A leucine on one helix of the target offers a greasy patch next to a pair of glutamates, and the starting binder gathers side chains around it. The target is an aldo/keto reductase family protein from Lachnospiraceae, possibly just one domain of it, and the binder is an 83-residue minibinder. Nothing here is measured, as every structure and effect on binding is a model's prediction.

Target sequence: MIKGYSNVAMSRLTLGTHLGDVTDTVSKQYRGAIEYALQHGINTIDGAINYRGMLSEKDEGIALRALIESCALRREDFCITSKAGLLFGDITERINPKMYLENILKPQGITEEDFYQYDGLYQTLNPTFFEIALEKSLQNL

Starting binder: GRERLRDRLRRLFEAIIRRILKGLRRRGRDFEIRRIRVDDGSVRAELKPRNSDDPELRILVEIRHEEDPDRVEVRFYFISPPR

Computed backbone of the complex, before any changes:
Amino acid sequence: MIKGYSNVAMSRLTLGTHLGDVTDTVSKQYRGAIEYALQHGINTIDGAINYRGMLSEKDEGIALRALIESCALRREDFCITSKAGLLFGDITERINPKMYLENILKPQGITEEDFYQYDGLYQTLNPTFFEIALEKSLQNL
Amino acid sequence: GRERLRDRLRRLFEAIIRRILKGLRRRGRDFEIRRIRVDDGSVRAELKPRNSDDPELRILVEIRHEEDPDRVEVRFYFISPPR
């Protein structure tokens, strides 16, 4: 439960979005699971921009828009969380994390020196990176 | 001691949040900081969009200070729908 929120009490159970293959079949399964869960007692989806090459966050956005468009739920009835700090790509644009660093981040002054390698992943504390990630998550969700 | 550490954490994370907001403003998104709280090595900020013509969106930026200095979790909460 997130303290300080007066409008939404987060459920004790959340739906995670980090597991699974990067395929259309898994995307359809995730969208269905999200739509079902939000209509049956879960009001929080836990994600991150880098899950499944950004496809999980895009699947979340598609499912949420479908629920709102069909009037099954209102946006204020649920909470979406995301996370940033790990280098990410965008599988739908065929951009892996290394290409993202070279083509998107370096022109903005973010280089390999801004990252630490952590368990096969690259982590940064650079505020510009968080800005970029948050903007992308706002677009996806 | 503890008060000094809290003040340093607050200043550090507030600077990070303001840098993020400055970047978002250049991208056409203008958010105001409504509240910043410092609790046990974390900073939470409630951000509200300023433009009445934009979708209403509330974002909580929670920067968790972990005991491992190589790990910081920045979590975003999207609570209000866009208009």

That leucine is the target's Leu138. The binder's first helix lies against target residues from Pro127 to Glu135, while its fourth strand makes backbone hydrogen bonds to the target's Ile80, Ser82 and Ala84. Each candidate is built on the current lead, initially the starting binder, and replaces it only if predicted to be better. Mutations always refer to the binder.

Engineered into the current lead, p.Phe78Gln + p.Ser80Trp is predicted to loosen binding. The binder's Phe78, on the fourth strand, packs against the target's Ile80, Leu134, Leu138 and Leu141. Glutamine keeps the backbone bond to Ile80 but turns toward the target's Tyr5 and Ser6 as the pose shifts. The new loop tryptophan rests on the target's Arg75, probably poor compensation for vacating a hydrophobic cluster.

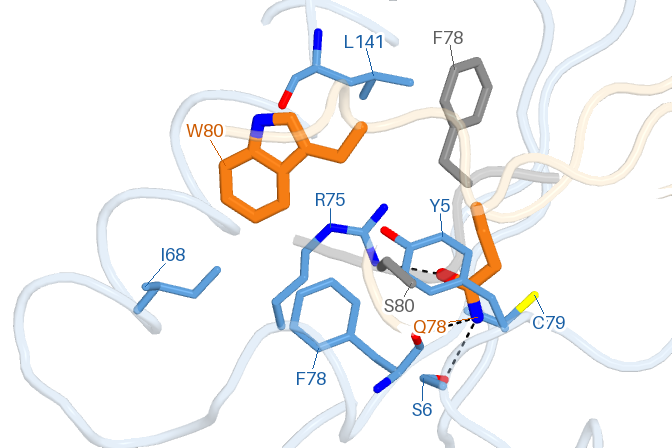
The p.Phe78Gln + p.Ser80Trp site near target Tyr5, Ser6 and Arg75, with old side chains gray, new ones orange and target residues blue. The close-ups each come from a single predicted structure, whose polar contacts are dashed; the text goes by what most predictions agree on, which may be fewer bonds.

The verdict on p.Ile16Gln + p.Gly23Phe + p.Leu24Tyr is that it seems to hurt predicted binding badly. In the lead's first helix, Ile16 touches the target's Pro127, Gly23 grazes Glu131, and Leu24 meets Leu134 and Glu135. Two added rings may crowd this face, but no reliable pose emerges to test that idea.

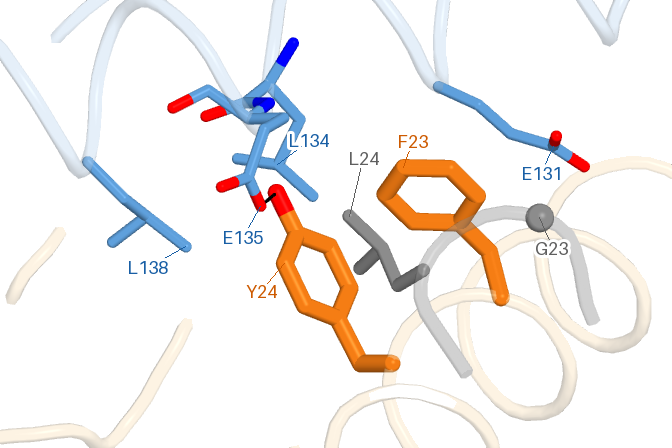
Mutations p.Leu24Tyr + p.Gly23Phe beside target Glu131, Leu134, Glu135 and Leu138.

With p.Arg27Ile + p.Phe76Leu + p.Tyr77Glu, the modelled association deteriorates. The helix loses its salt bridge from position 27 to the target's Glu131. On the strand, Leu76 keeps the target's Leu134 but misses Ala84, while Glu77 retains only Thr81 of the tyrosine's partners. The pose shifts, and the blame cannot be divided.

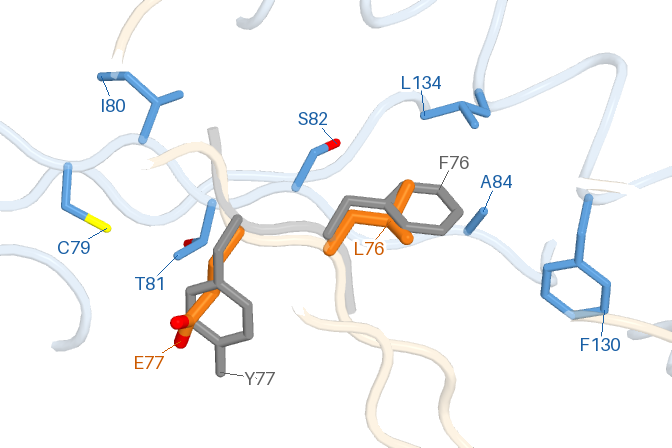
Mutations p.Phe76Leu + p.Tyr77Glu near target Thr81, Ala84 and Leu134.

When p.Leu24Val + p.Ile59Phe + p.Ile79Leu is modelled, the complex is severely destabilized. The original side chains pack on the target's Leu134 and Glu135, Leu138, and Tyr5, respectively. All three swaps stay hydrophobic, so shape may be the trouble, though the pose is too uncertain to say.

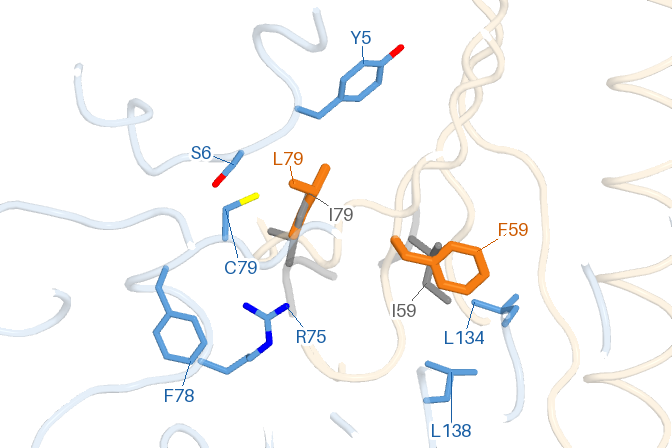
Mutations p.Ile79Leu + p.Ile59Phe near target Tyr5, Leu134 and Leu138.

Built into the current lead, p.Arg29Phe + p.Tyr77Ile + p.Phe78Ile weakens predicted binding. The binder's loop residue Arg29 pairs with the target's Glu135, whereas phenylalanine finds no lasting partner. Ile77 touches only the target's Thr81, and Ile78 packs only on Leu138, suggesting that hydrophobicity cannot replace a ring's reach.

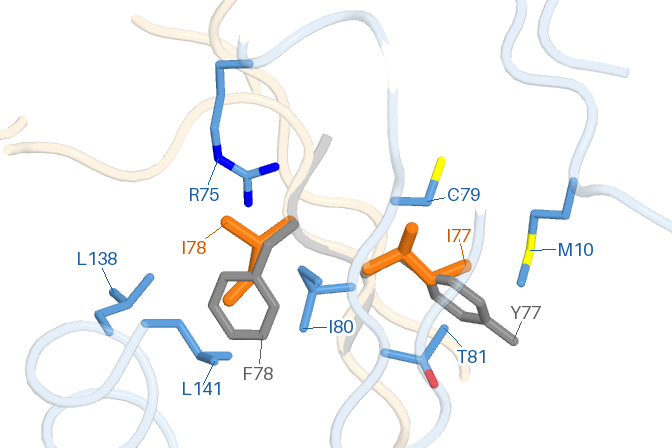
Mutations p.Phe78Ile + p.Tyr77Ile near target Ile80, Thr81, Leu138 and Leu141.

As for p.Arg58Gly + p.Phe76Met + p.Phe78Gln, the combination seems to hurt computed binding. Loop position 58 has little contact to lose, and Met76 still reaches the target's Leu134. In the shifted pose, Gln78 bonds to the target's Arg75 but abandons both the leucines and the backbone pairing with Ile80, a likely cost.

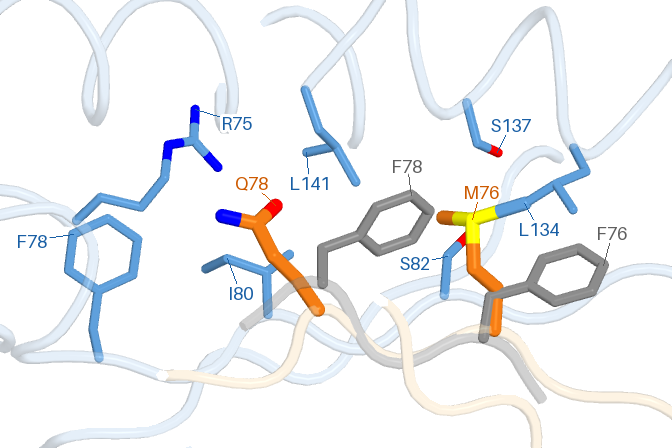
Mutations p.Phe78Gln + p.Phe76Met near target Arg75, Ile80 and Leu134.

With p.Arg27Ala + p.Arg71Leu + p.Val74Ser, the predicted association worsens. Ala27 loses the target's glutamates, and Leu71 packs on the target's Tyr118 without the arginine's hydrogen bond. On the strand, Ser74 still meets the target's Ala84 and Phe130, but a small polar group probably suits that aromatic neighbour less than valine does.

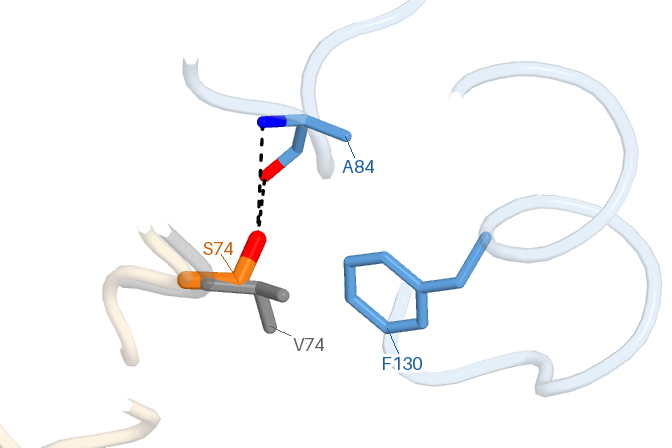
Mutation p.Val74Ser beside target Ala84 and Phe130.

When p.Arg44Tyr + p.Asp70Arg + p.Tyr77Ile is modelled, the complex is stabilized, and this candidate becomes the current lead. Unlike the aspartate, Arg70 reaches from its loop to the target's Tyr118; arginine's flat end often lies well against aromatic rings. Tyr44 only brushes the target's Lys3 and Gly4. Ile77 keeps Thr81 while giving up the target's Ile2, Met10 and Cys79, so those contacts appear dispensable. No mutation can be credited alone.

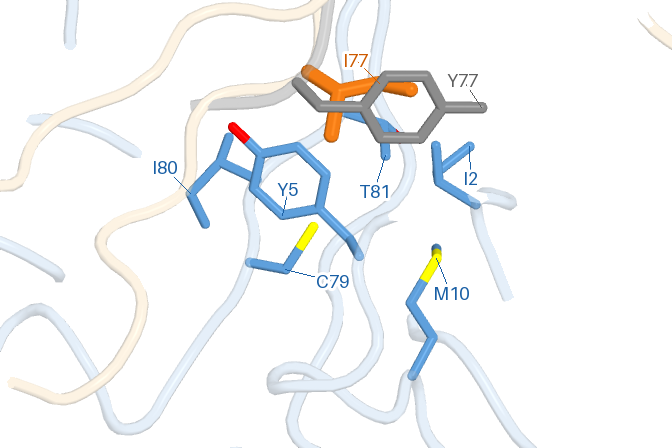
Mutation p.Tyr77Ile near target Ile2, Met10, Cys79 and Thr81.

Introduced into the current lead, p.Phe31Tyr + p.Glu62Gln loosens predicted binding. Phe31, on the binder's first strand, packs on the target's Leu138, a contact tyrosine loses. Position 62 has no stable target contact either way, so suspicion falls on the added hydroxyl.

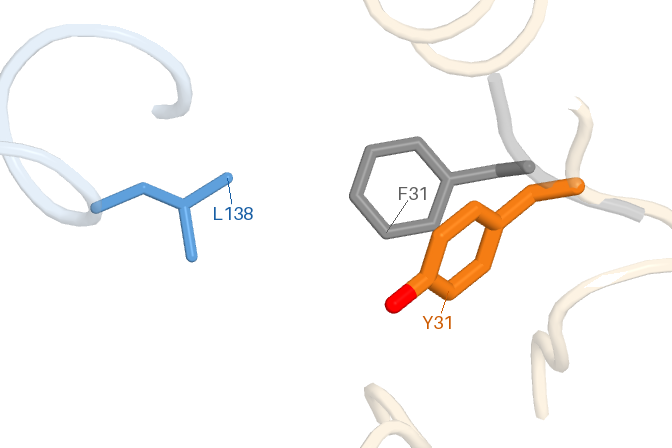
Mutation p.Phe31Tyr beside target Leu138.

The pair p.Phe31Tyr + p.Arg70Gln appears to harm modelled binding. Tyr31 again misses the target's Leu138, while Gln70 exchanges the target's Tyr118 for Tyr116 in a shifted pose. The repeat strengthens the case against tyrosine at 31 without isolating it.

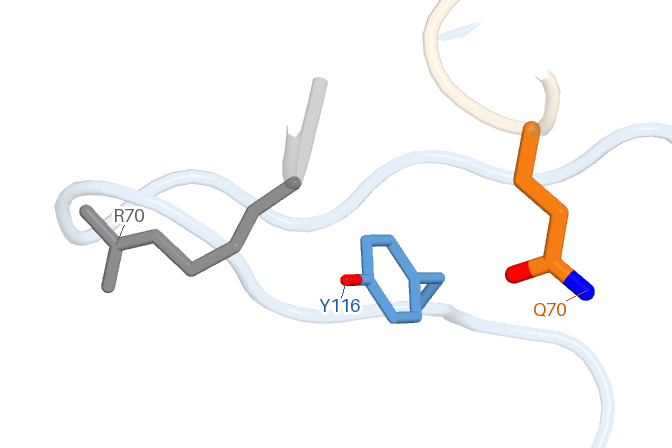
Mutation p.Arg70Gln beside target Tyr116, with the old binder laid onto the new pose.

With p.Arg29Leu + p.Pro81Lys, the computed association declines. Leu29 keeps neither the salt bridge to the target's Glu135 nor the packing on Leu138. Near the binder's tail, Lys81 touches the target's Asn7 where proline touched Tyr5. The lost charge pair is a plausible cause.

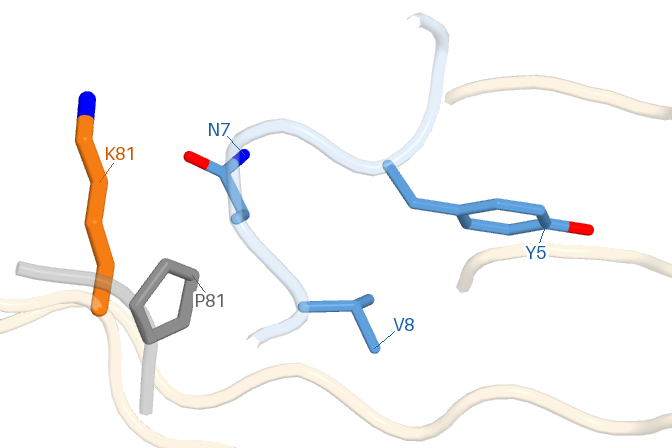
Mutation p.Pro81Lys near target Tyr5, Asn7 and Val8.

When p.Arg29Gln + p.Ser80Pro is modelled, the complex is greatly destabilized. Glutamine is polar but uncharged, and it too loses the target's Glu135. Pro80 packs on the target's Glu76, Phe78 and Cys79, yet may constrain the binder's loop awkwardly. The contacts do not fully explain so large a drop.

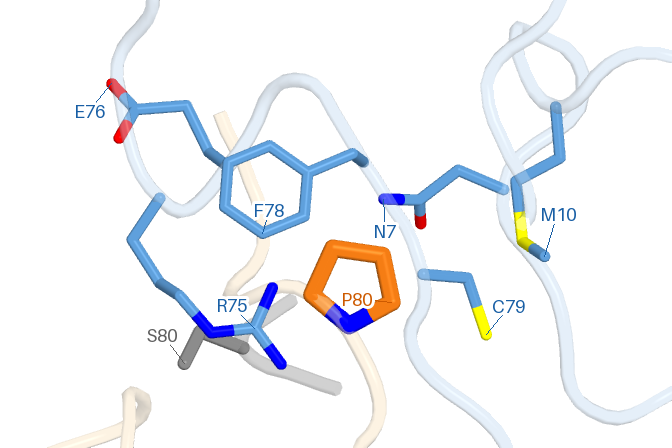
Mutation p.Ser80Pro near target Glu76, Phe78 and Cys79.

Engineered into the current lead, p.Gly23Ala + p.Val72Asn is predicted to tighten binding, and both mutations are carried forward. Alanine favors a helix more than glycine does, and its methyl group packs on the target's Glu131 and Leu134. Asn72 keeps the loop's backbone bond to the target's Gln123 and adds Leu125. The pose also shifts, bringing the binder's Leu12 and Ala15 onto the target's Pro127, so the gain may be spread out.

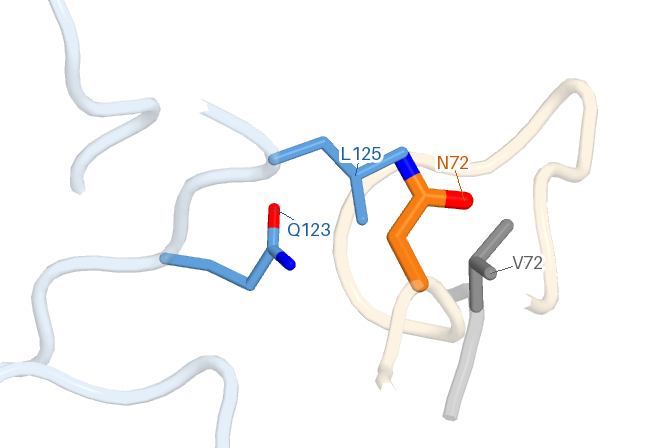
Mutation p.Val72Asn beside target Gln123 and Leu125.

The reading on p.Arg19Leu + p.Lys22Arg is that it seems very damaging to predicted binding. In the lead's helix, Arg19 makes a hydrogen bond to the target's Thr128 and a salt bridge to Glu131, which Lys22 also touches. Leucine can make neither bond, but without a trustworthy pose this explanation stays tentative.

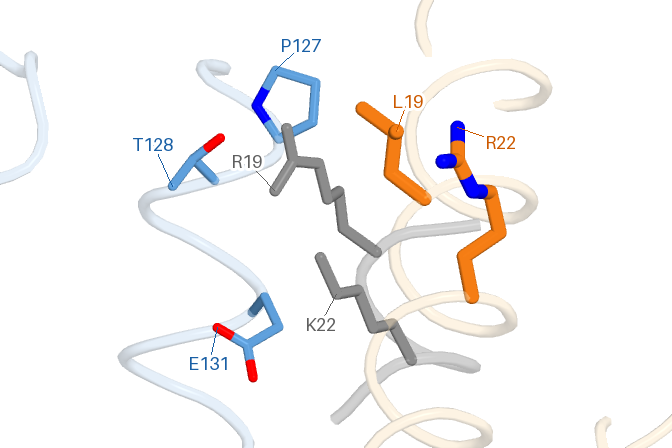
Mutations p.Arg19Leu + p.Lys22Arg near target Pro127, Thr128 and Glu131.

With p.Arg19Lys + p.Arg70Gln + p.Arg75Lys, the modelled association seems to hold, and the lead is unchanged. Lys19 reproduces the bonds to the target's Thr128 and Glu131, suggesting that either long cation serves. Gln70 keeps the target's Tyr118 but loses Tyr116. Lys75 adds the target's Thr81 and no longer puts its charge close to the target's Lys83.

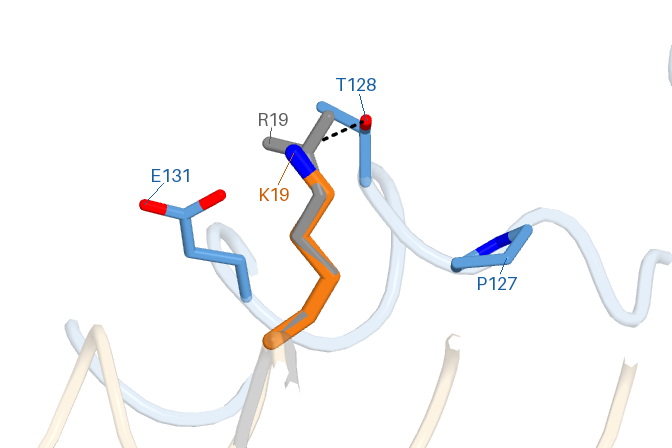
Mutation p.Arg19Lys near target Pro127, Thr128 and Glu131.

When p.Arg27Glu + p.Arg75Lys is modelled, the complex is stabilized, making this the current lead. Lys75 again packs on the target's Thr81 and Lys83, perhaps easing repulsion, although it also appeared in the previous, neutral candidate. In the preceding lead, Arg27 no longer forms a salt bridge; glutamate keeps its packing on the target's Leu138 and leaves Glu135. These contacts do not reveal whether or why Glu27 helps.

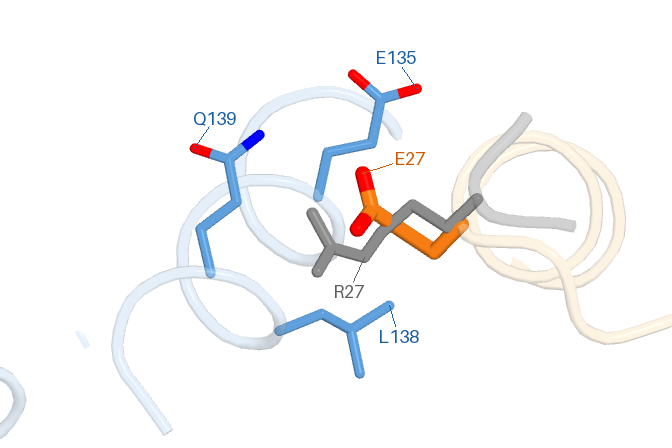
Mutation p.Arg27Glu near target Glu135, Leu138 and Gln139.

Placed in the current lead, p.Leu12Arg + p.Glu46Ile + p.Glu73Gly weakens predicted binding. Leu12 in the helix packs on the target's Leu125 and Pro127, whereas arginine keeps only Pro127. Ile46 gains the target's Tyr5. Position 73 only skims the target either way, but glycine may loosen the pairing strand.

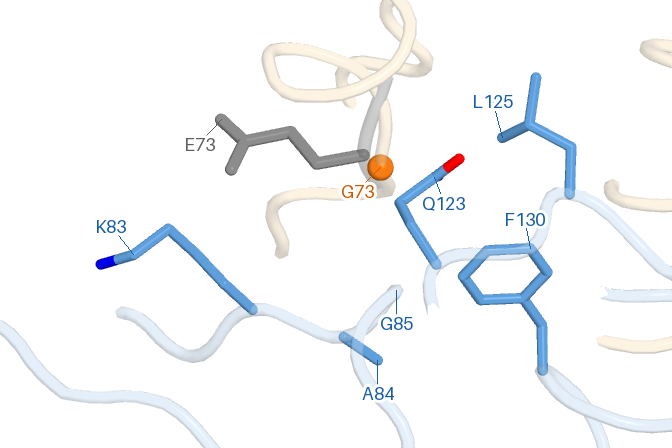
Mutation p.Glu73Gly near target Lys83, Ala84, Gln123 and Leu125.

The combination p.Leu12Arg + p.Lys22Arg seems to hurt computed binding severely. Arg12 now keeps the target's Leu125 but loses Pro127, again covering only part of this nonpolar patch. Arg22 touches the target's Glu131 without the lysine's salt bridge, so preserving a charge need not preserve its pairing.

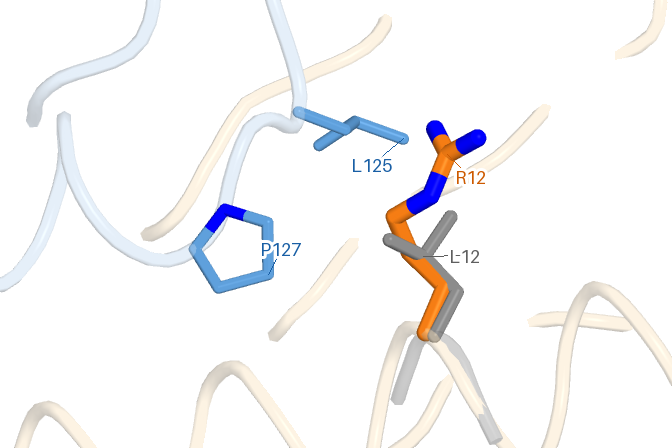
Mutation p.Leu12Arg beside target Leu125 and Pro127.

The best design overall carries p.Gly23Ala + p.Arg27Glu + p.Arg44Tyr + p.Asp70Arg + p.Val72Asn + p.Arg75Lys + p.Tyr77Ile. It is predicted to bind far better than the start, with a confidently modelled interface.

Final binder: GRERLRDRLRRLFEAIIRRILKALRREGRDFEIRRIRVDDGSVYAELKPRNSDDPELRILVEIRHEEDPRRNEVKFIFISPPR

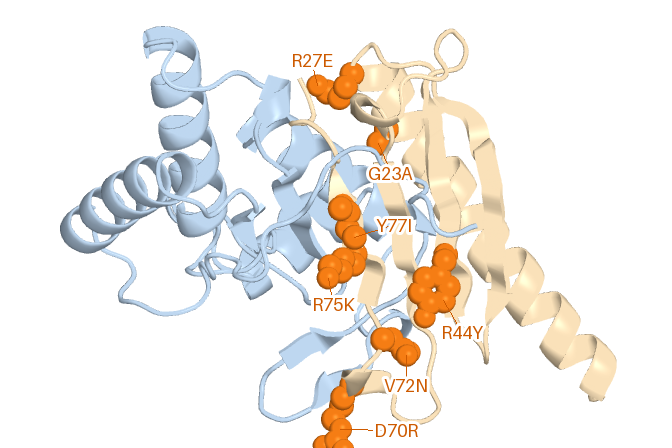
The final complex, with the target pale blue, the binder pale orange and side chains that differ from the start as orange spheres.

The predictions favor a binder that pairs a strand with the target's Ile80, Ser82 and Ala84. That strand does best with valine at 74 against the target's Phe130, and phenylalanines at 76 and 78 against Leu134, with 78 also reaching Leu138 and Leu141. Lysine at 75 and isoleucine at 77 fit over the target's Thr81.

Along the binder's helix, they favor nonpolar residues at 12 and 16 over the target's Leu125 and Pro127, with a small alanine at 23 and leucine at 24 by Leu134. The target's Glu131 and Glu135 are met by cations: arginine or lysine at binder position 19, lysine at 22 and arginine at 26. In the binder's loop, Arg70 lies on the target's Tyr116 and Tyr118, and Asn72 meets Gln123 and Leu125.

Because mutations always come in groups, the warnings are inferences. The predictions argue against replacing the binder's Phe76, Phe78 or Arg29, and against arginine at 12 or 22, tyrosine at 31, and bulky rings at 23 and 24.